The target is the sulfurtransferase TusD from Litorivicinus lipolyticus, and the binder is a nanobody of 124 residues.

Target sequence: MKPYSLLISHESDATALDIARAMQATHQGLYRLFFFQAGVSQLNTNCYPTAGQSMAEQWSDFFAATQVDALACVTSALARGVLDTTQATKLGRHPTLCAGAALGGLGQLADAYEHSRVVHIK

Starting design: DVQLVESGGGLVHPGGSLRLSCAASGRTSRIIMMGWFRQAPGKDREFVAAIKKIAGNTYYADSVQGRFTISRDNDKNSVYLQMNSLKPEDTAVYYCAAMTVGGPRDKPESYAYWGRGTQVTVSS

Residues are numbered sequentially along each chain, without an antibody numbering scheme. All structures and binding outcomes here are computed predictions, not measurements.

The starting design sits against the target's Q67 to D69 loop. Binder residues M33 in CDR1, K52 in CDR2 and M99 in CDR3 all lean on target Q67, and K52 also hydrogen bonds to the backbone of target V68 and G100. Elsewhere in CDR2, I54 rests on target D69, while N57 lies against target G100 and hydrogen bonds to the backbone of target A101. This design is the initial running best.

Round 1 makes I32->L + N57->E + M99->S. Binder I32 only grazes target Q67, whereas N57 and M99 make the contacts just described. In silico, the combination should lower affinity for the target. No reliable pose emerges, perhaps because a hydrogen-bonding amide and a long nonpolar side chain are lost together.

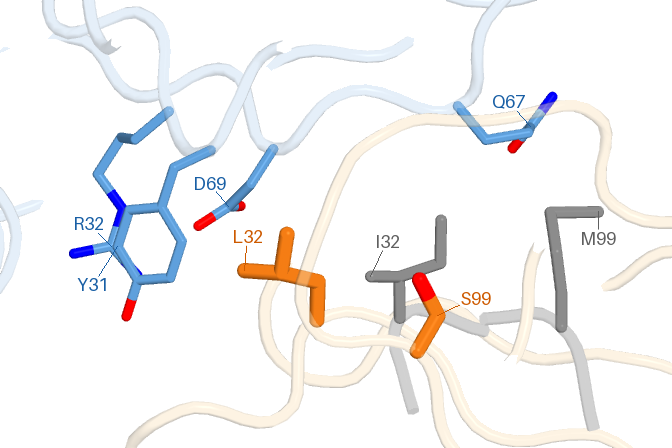
I32->L and M99->S near target Y31, R32, Q67 and D69, with old side chains gray, new ones orange and target residues blue. Here and below, any dashes link polar atoms that lie close in one sampled model; only those that persist from model to model count as bonds in the text.

Round 2 tries R30->F + I54->V. Binder R30, in CDR1, has no lasting target contact, and I54 rests on target D69. The predicted effect is that binding gets weaker. The binder's placement becomes uncertain, and the pair cannot tell us which substitution is responsible.

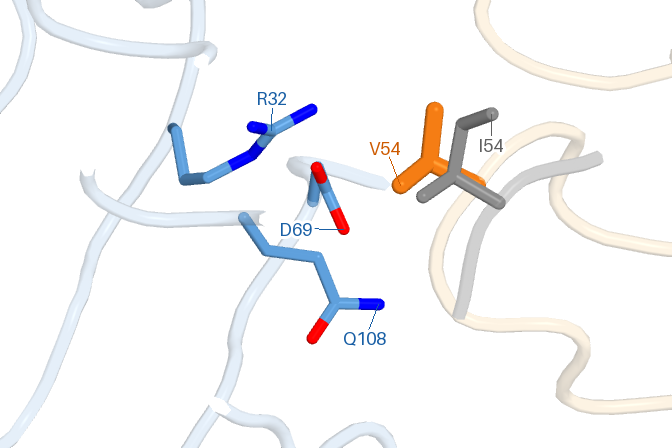
I54->V near target R32, D69 and Q108.

Round 3 takes R30->F alone, replacing that unengaged arginine with an aromatic ring. The mutant is predicted to bind less avidly than the running best. It finds no settled pose, so this substitution is enough to cause a setback, though the contacts do not explain why.

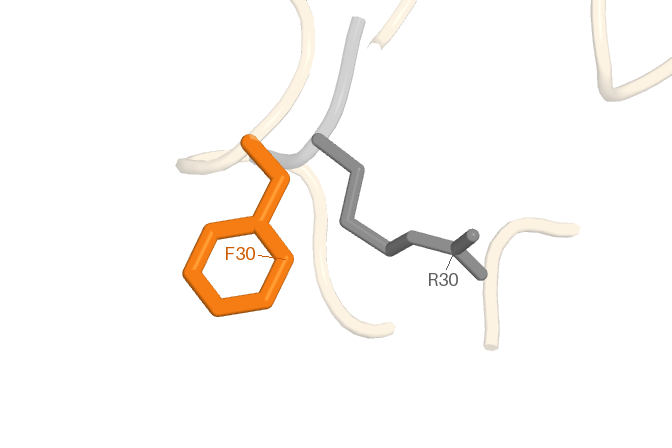
R30->F, with no target residue close enough to be drawn.

Round 4 pairs I54->V + G103->E. Binder I54 lies on target D69, and G103 in CDR3 skims target A64 through Q67. It seems that the pair is largely inconsequential for predicted binding, and it is not kept. V54 still meets target D69, and the backbones of binder E103 and A55 gain hydrogen bonds to target Q67 and D69, respectively. Valine, branched like isoleucine, apparently does the same job.

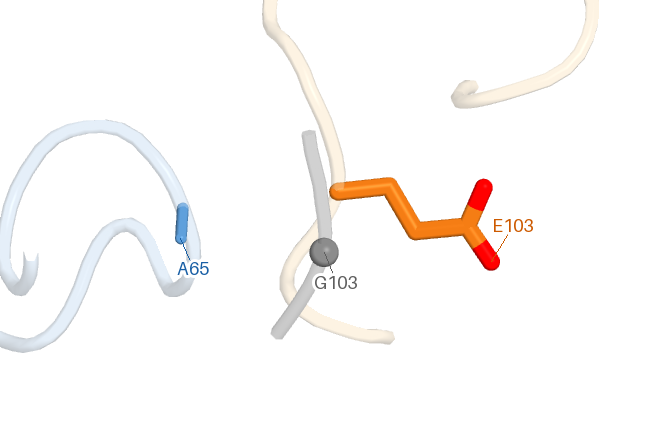
G103->E beside target A65.

Round 5 brings M33->F + Y59->K. Binder M33 presses on target Q67, and Y59 in CDR2 brushes target Q67 and G100. The pair is expected to impair binding. With no dependable pose, we can only infer that a rigid ring or a new charge may fit poorly around that glutamine.

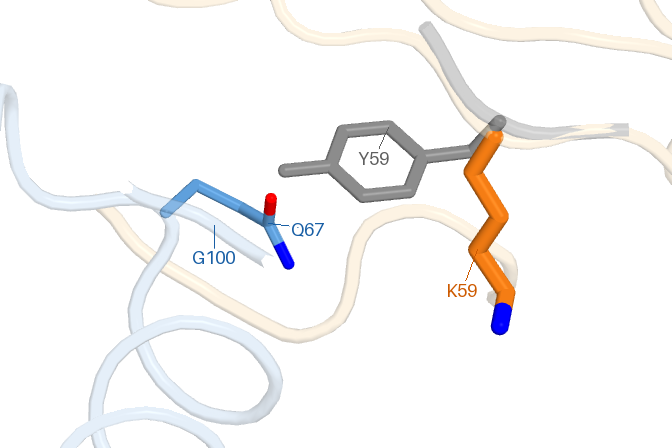
Y59->K near target Q67 and G100, overlaid on the earlier pose.

Round 6 combines I54->H + G102->F + R105->S. Besides binder I54 on target D69, this involves CDR3, where G102 lightly meets target Q24 and T66, and R105 grazes target A64 and Q67. With these included, the binder is expected to underperform the running best. Its position is unresolved, possibly because the new rings need more room than is available.

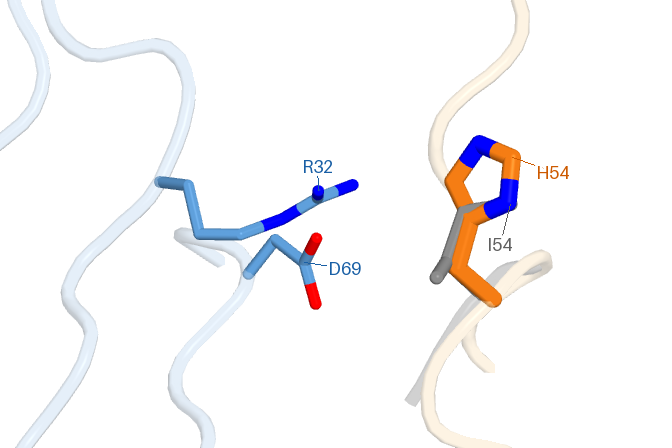
I54->H near target R32 and D69, overlaid on the earlier pose.

Round 7 makes I32->V + M33->F + G102->R. Binder I32 and M33 both lie by target Q67, and G102 is near target Q24 and T66. In silico, these should lower affinity. No convincing pose forms. Glycine allows backbone shapes that other residues resist, so its loss may matter, but M33->F is equally suspect.

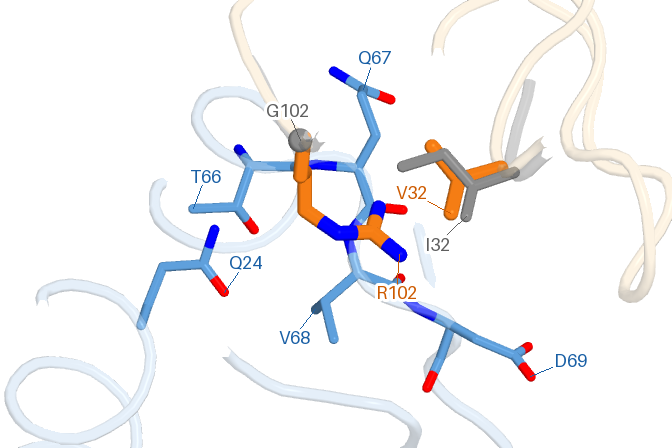
G102->R and I32->V near target Q24 and T66 through D69, overlaid on the earlier pose.

Round 8 tries I32->V + Y59->R + G103->A. All three binder residues make glancing contact with target Q67. The predicted effect is weaker binding, and the pose is again unclear. Binder position 103 accepted glutamate in round 4, so a strict need for glycine is an unlikely explanation.

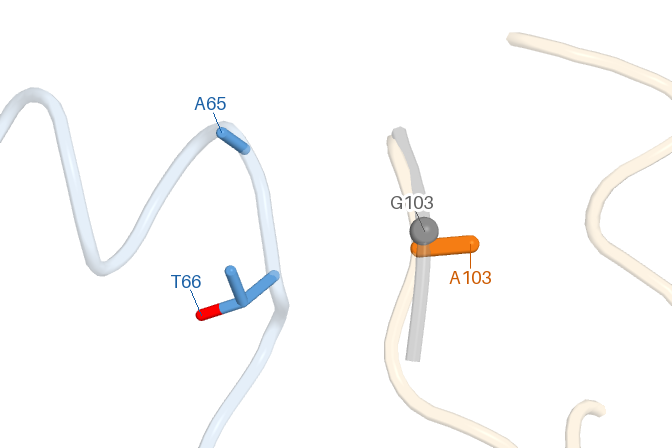
G103->A near target A65 and T66, overlaid on the earlier pose.

Round 9 pairs A55->G + M99->V. Binder A55, in CDR2, skims target D69, A70, L71 and A102, while M99 leans on target Q67. The mutant is expected to bind less avidly than the running best. It has no clear placement; both side chains shrink, which may remove useful nonpolar surface.

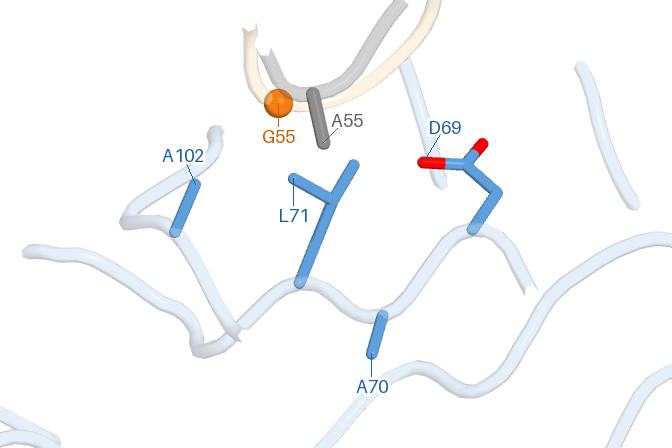
A55->G near target D69, A70, L71 and A102, overlaid on the earlier pose.

Round 10 isolates R105->Q, at a binder residue that only brushes target A64 and Q67. It seems that this substitution, placed in the running best, is unfavorable to predicted binding. The pose becomes unreliable, which such faint contacts do little to explain.

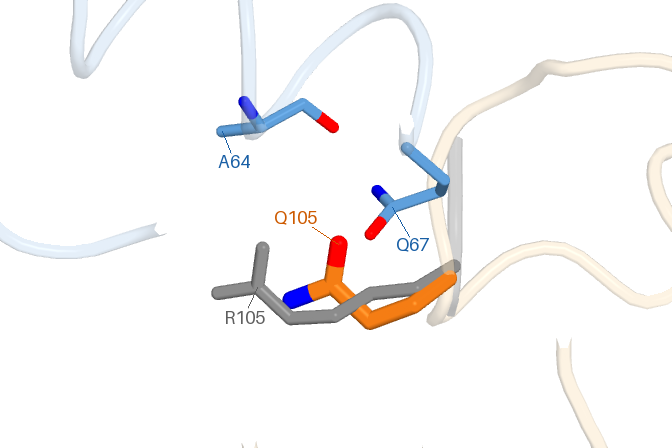
R105->Q near target A64 and Q67, overlaid on the earlier pose.

Round 11 brings I54->L + A55->V + G102->V. The binder's I54 and A55 lie by target D69, and its G102 by target Q24 and T66. The set is predicted to impair binding. No firm pose results, perhaps because branched side chains crowd places that held only alanine and glycine.

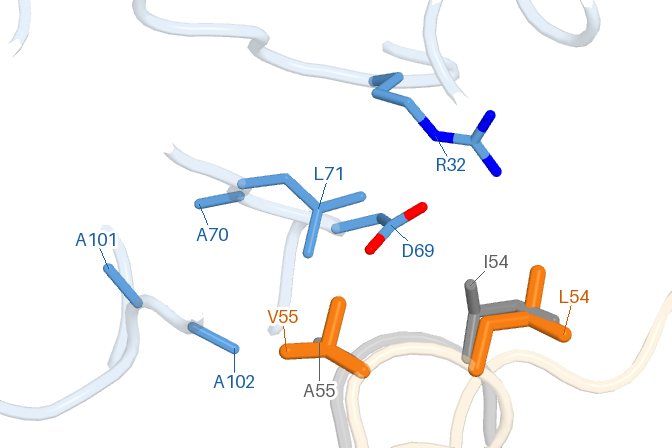
A55->V and I54->L near target R32, D69, L71 and A102, overlaid on the earlier pose.

Round 12 combines K52->I + A55->M + G102->H. Binder K52 hydrogen bonds to the backbone of target V68 and G100, while A55 and G102 make only light contacts. With these included, the binder is predicted to trail the running best. It cannot be placed with confidence. Isoleucine's side chain cannot donate lysine's hydrogen bonds, a plausible cost, though the added bulk elsewhere could also contribute.

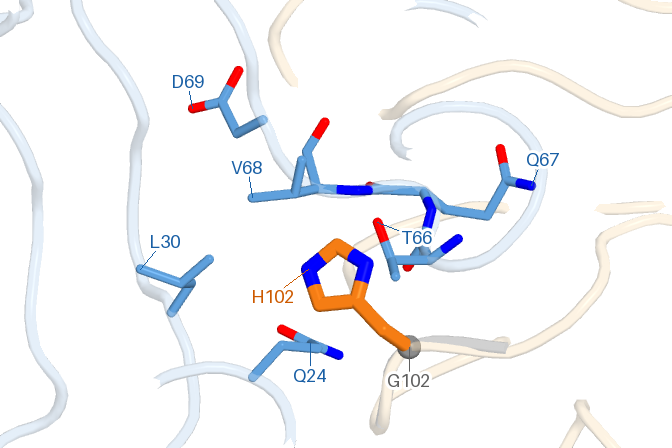
G102->H near target Q24, L30, T66 and Q67, overlaid on the earlier pose.

Round 13 makes I54->D + G103->F + R105->K. Binder I54 rests on target D69, and G103 and R105 graze target A64 and Q67. In silico, these should lower affinity. The pose is uncertain, and repulsion between the new aspartate and target D69 is one possible cause.

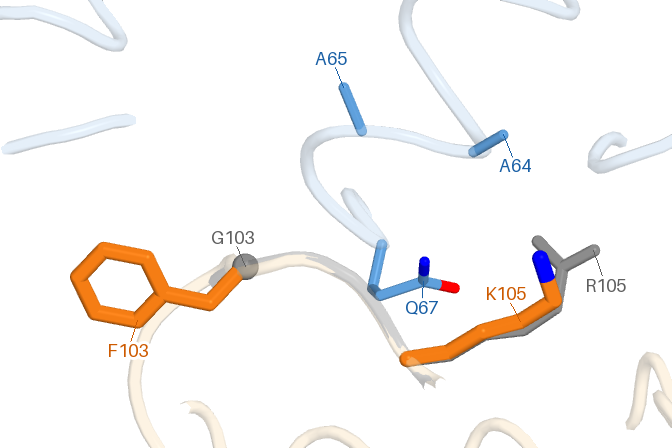
G103->F and R105->K near target A64, A65 and Q67, overlaid on the earlier pose.

Round 14 tries I54->K alone, putting a positive charge where the binder meets target D69. The expected effect is that binding gets weaker. No stable pose appears, and so no salt bridge can be identified. Since only valine has been tolerated here, the site may favor a compact nonpolar shape over a complementary charge.

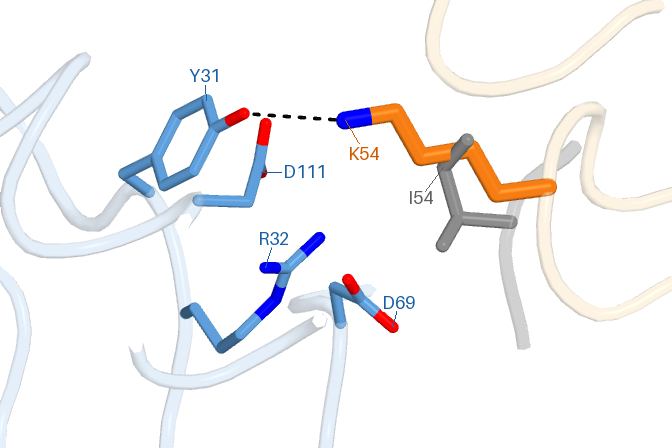
I54->K near target Y31, R32, D69 and D111.

Round 15 rewrites a stretch of CDR3 with G103->P + P104->K + R105->F. These binder residues skim the target between A64 and Q67. The mutant is predicted to bind less avidly than the running best. Its placement is doubtful, possibly because moving a proline reshapes the loop.

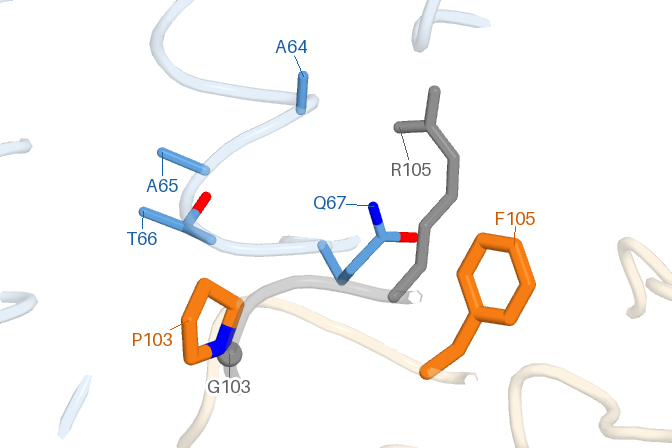
G103->P and R105->F near target A64 through Q67.

Round 16 pairs R30->F + I32->T in CDR1. Binder R30 has no steady partner, and I32 just reaches target Q67. It seems that the pair is favorable to predicted binding, and it becomes the running best.

The pose shifts. Binder F30 now lies against target H115 on a helix, and T32 against target D69. In CDR3, V101 gains contact with target P3 and L30, and the G102 backbone hydrogen bonds to target Q24. In exchange, binder I54 leaves target D69, and N57 loses its hold on target G100 and A101. Because R30->F alone fared worse, I32->T makes the difference in this pairing, although it is never tested alone. A small polar threonine may suit the aspartate's surroundings and let the ring reach the histidine.

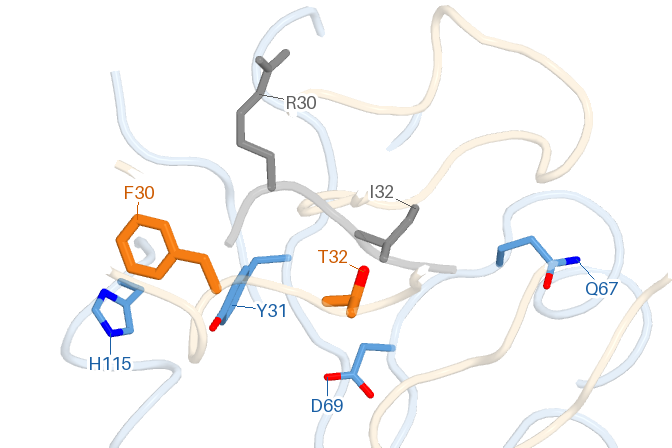
I32->T and R30->F near target Y31, Q67, D69 and H115.

Round 17 makes F30->P in this new running best, where the binder's phenyl ring rests on target H115. The substitution is predicted to improve binding by a large margin, and it is carried forward. P30 keeps the contact with target H115, and binder T32 now also meets target Y31. Proline may hold CDR1 in a helpful shape while still offering a nonpolar surface.

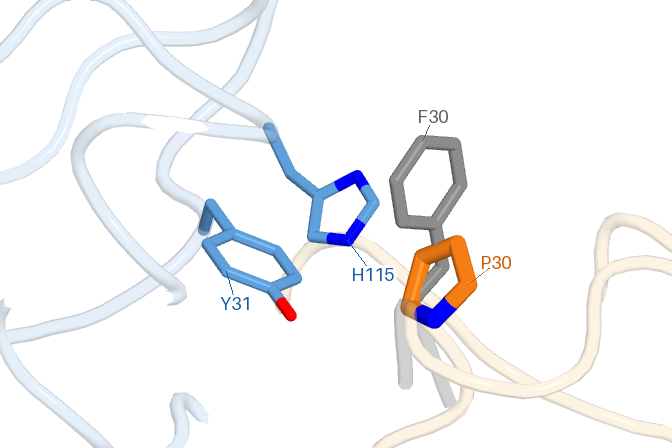
F30->P near target Y31 and H115.

Round 18 combines P30->F + I54->V + R105->Q. Binder P30 lies on target H115, I54 now sits against target L71 and Q108, and R105 leans on target Q67. With these included, the binder is predicted to far outbind the running best, and all three are kept.

Binder F30 nestles against target Y31 and H115 and hydrogen bonds to both through its backbone. V54 retains the contact with target L71 but not Q108, and Q105 both touches and hydrogen bonds to target Q67. Binder R27, the S29 backbone and K52 gain hydrogen bonds to target H115, Y31 and Q67, respectively. The design differs from that of round 16 only by I54->V + R105->Q, so one or both likely help the shifted pose settle, although R105->Q hurt the starting design.

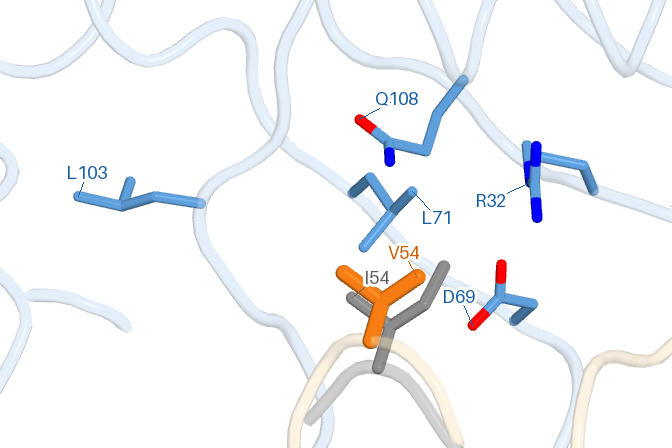
I54->V near target R32, D69, L71, L103 and Q108.

The round 18 design is the overall best. It carries R30->F + I32->T + I54->V + R105->Q, has a confidently modelled interface and is predicted to bind far better than the start.

Final design: DVQLVESGGGLVHPGGSLRLSCAASGRTSFITMMGWFRQAPGKDREFVAAIKKVAGNTYYADSVQGRFTISRDNDKNSVYLQMNSLKPEDTAVYYCAAMTVGGPQDKPESYAYWGRGTQVTVSS

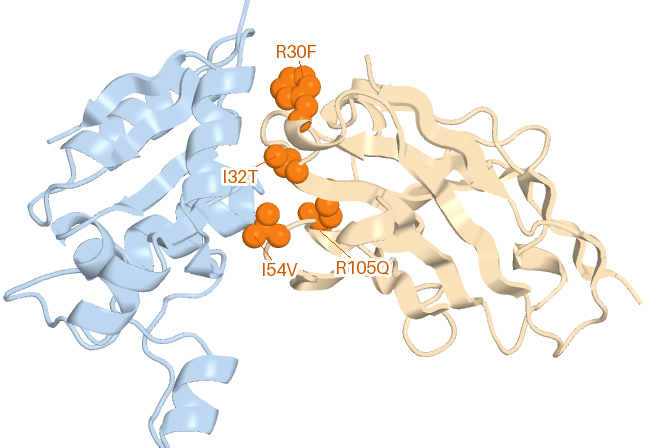
The whole final complex, with the target pale blue, the binder pale orange and side chains that differ from the start as orange spheres.

Against this target, the predictions favor surrounding its Q67 with hydrogen-bonding side chains at binder K52, Y59 and Q105, supported by the flexible, nonpolar M33. They favor a CDR1 that reaches target Y31 and H115, with phenylalanine or proline at binder position 30, polar R27 and S29 beside it, and a small threonine at 32 against target Y31 and D69. Compact nonpolar side chains suit binder position 54, against target L71, and position 101, against target P3, G29 and L30. Binder G102 and G103 contribute through backbone hydrogen bonds, the former to target Q24 and L30 and the latter to target T66.

The predictions disfavor lysine at binder position 54 and, less certainly because these came only in combinations, replacing G102, M33, K52, Y59 or M99. Those warnings all come from the starting design. As R30->F and R105->Q show, a substitution that is predicted to weaken binding alone can belong in a better design once the pose has shifted.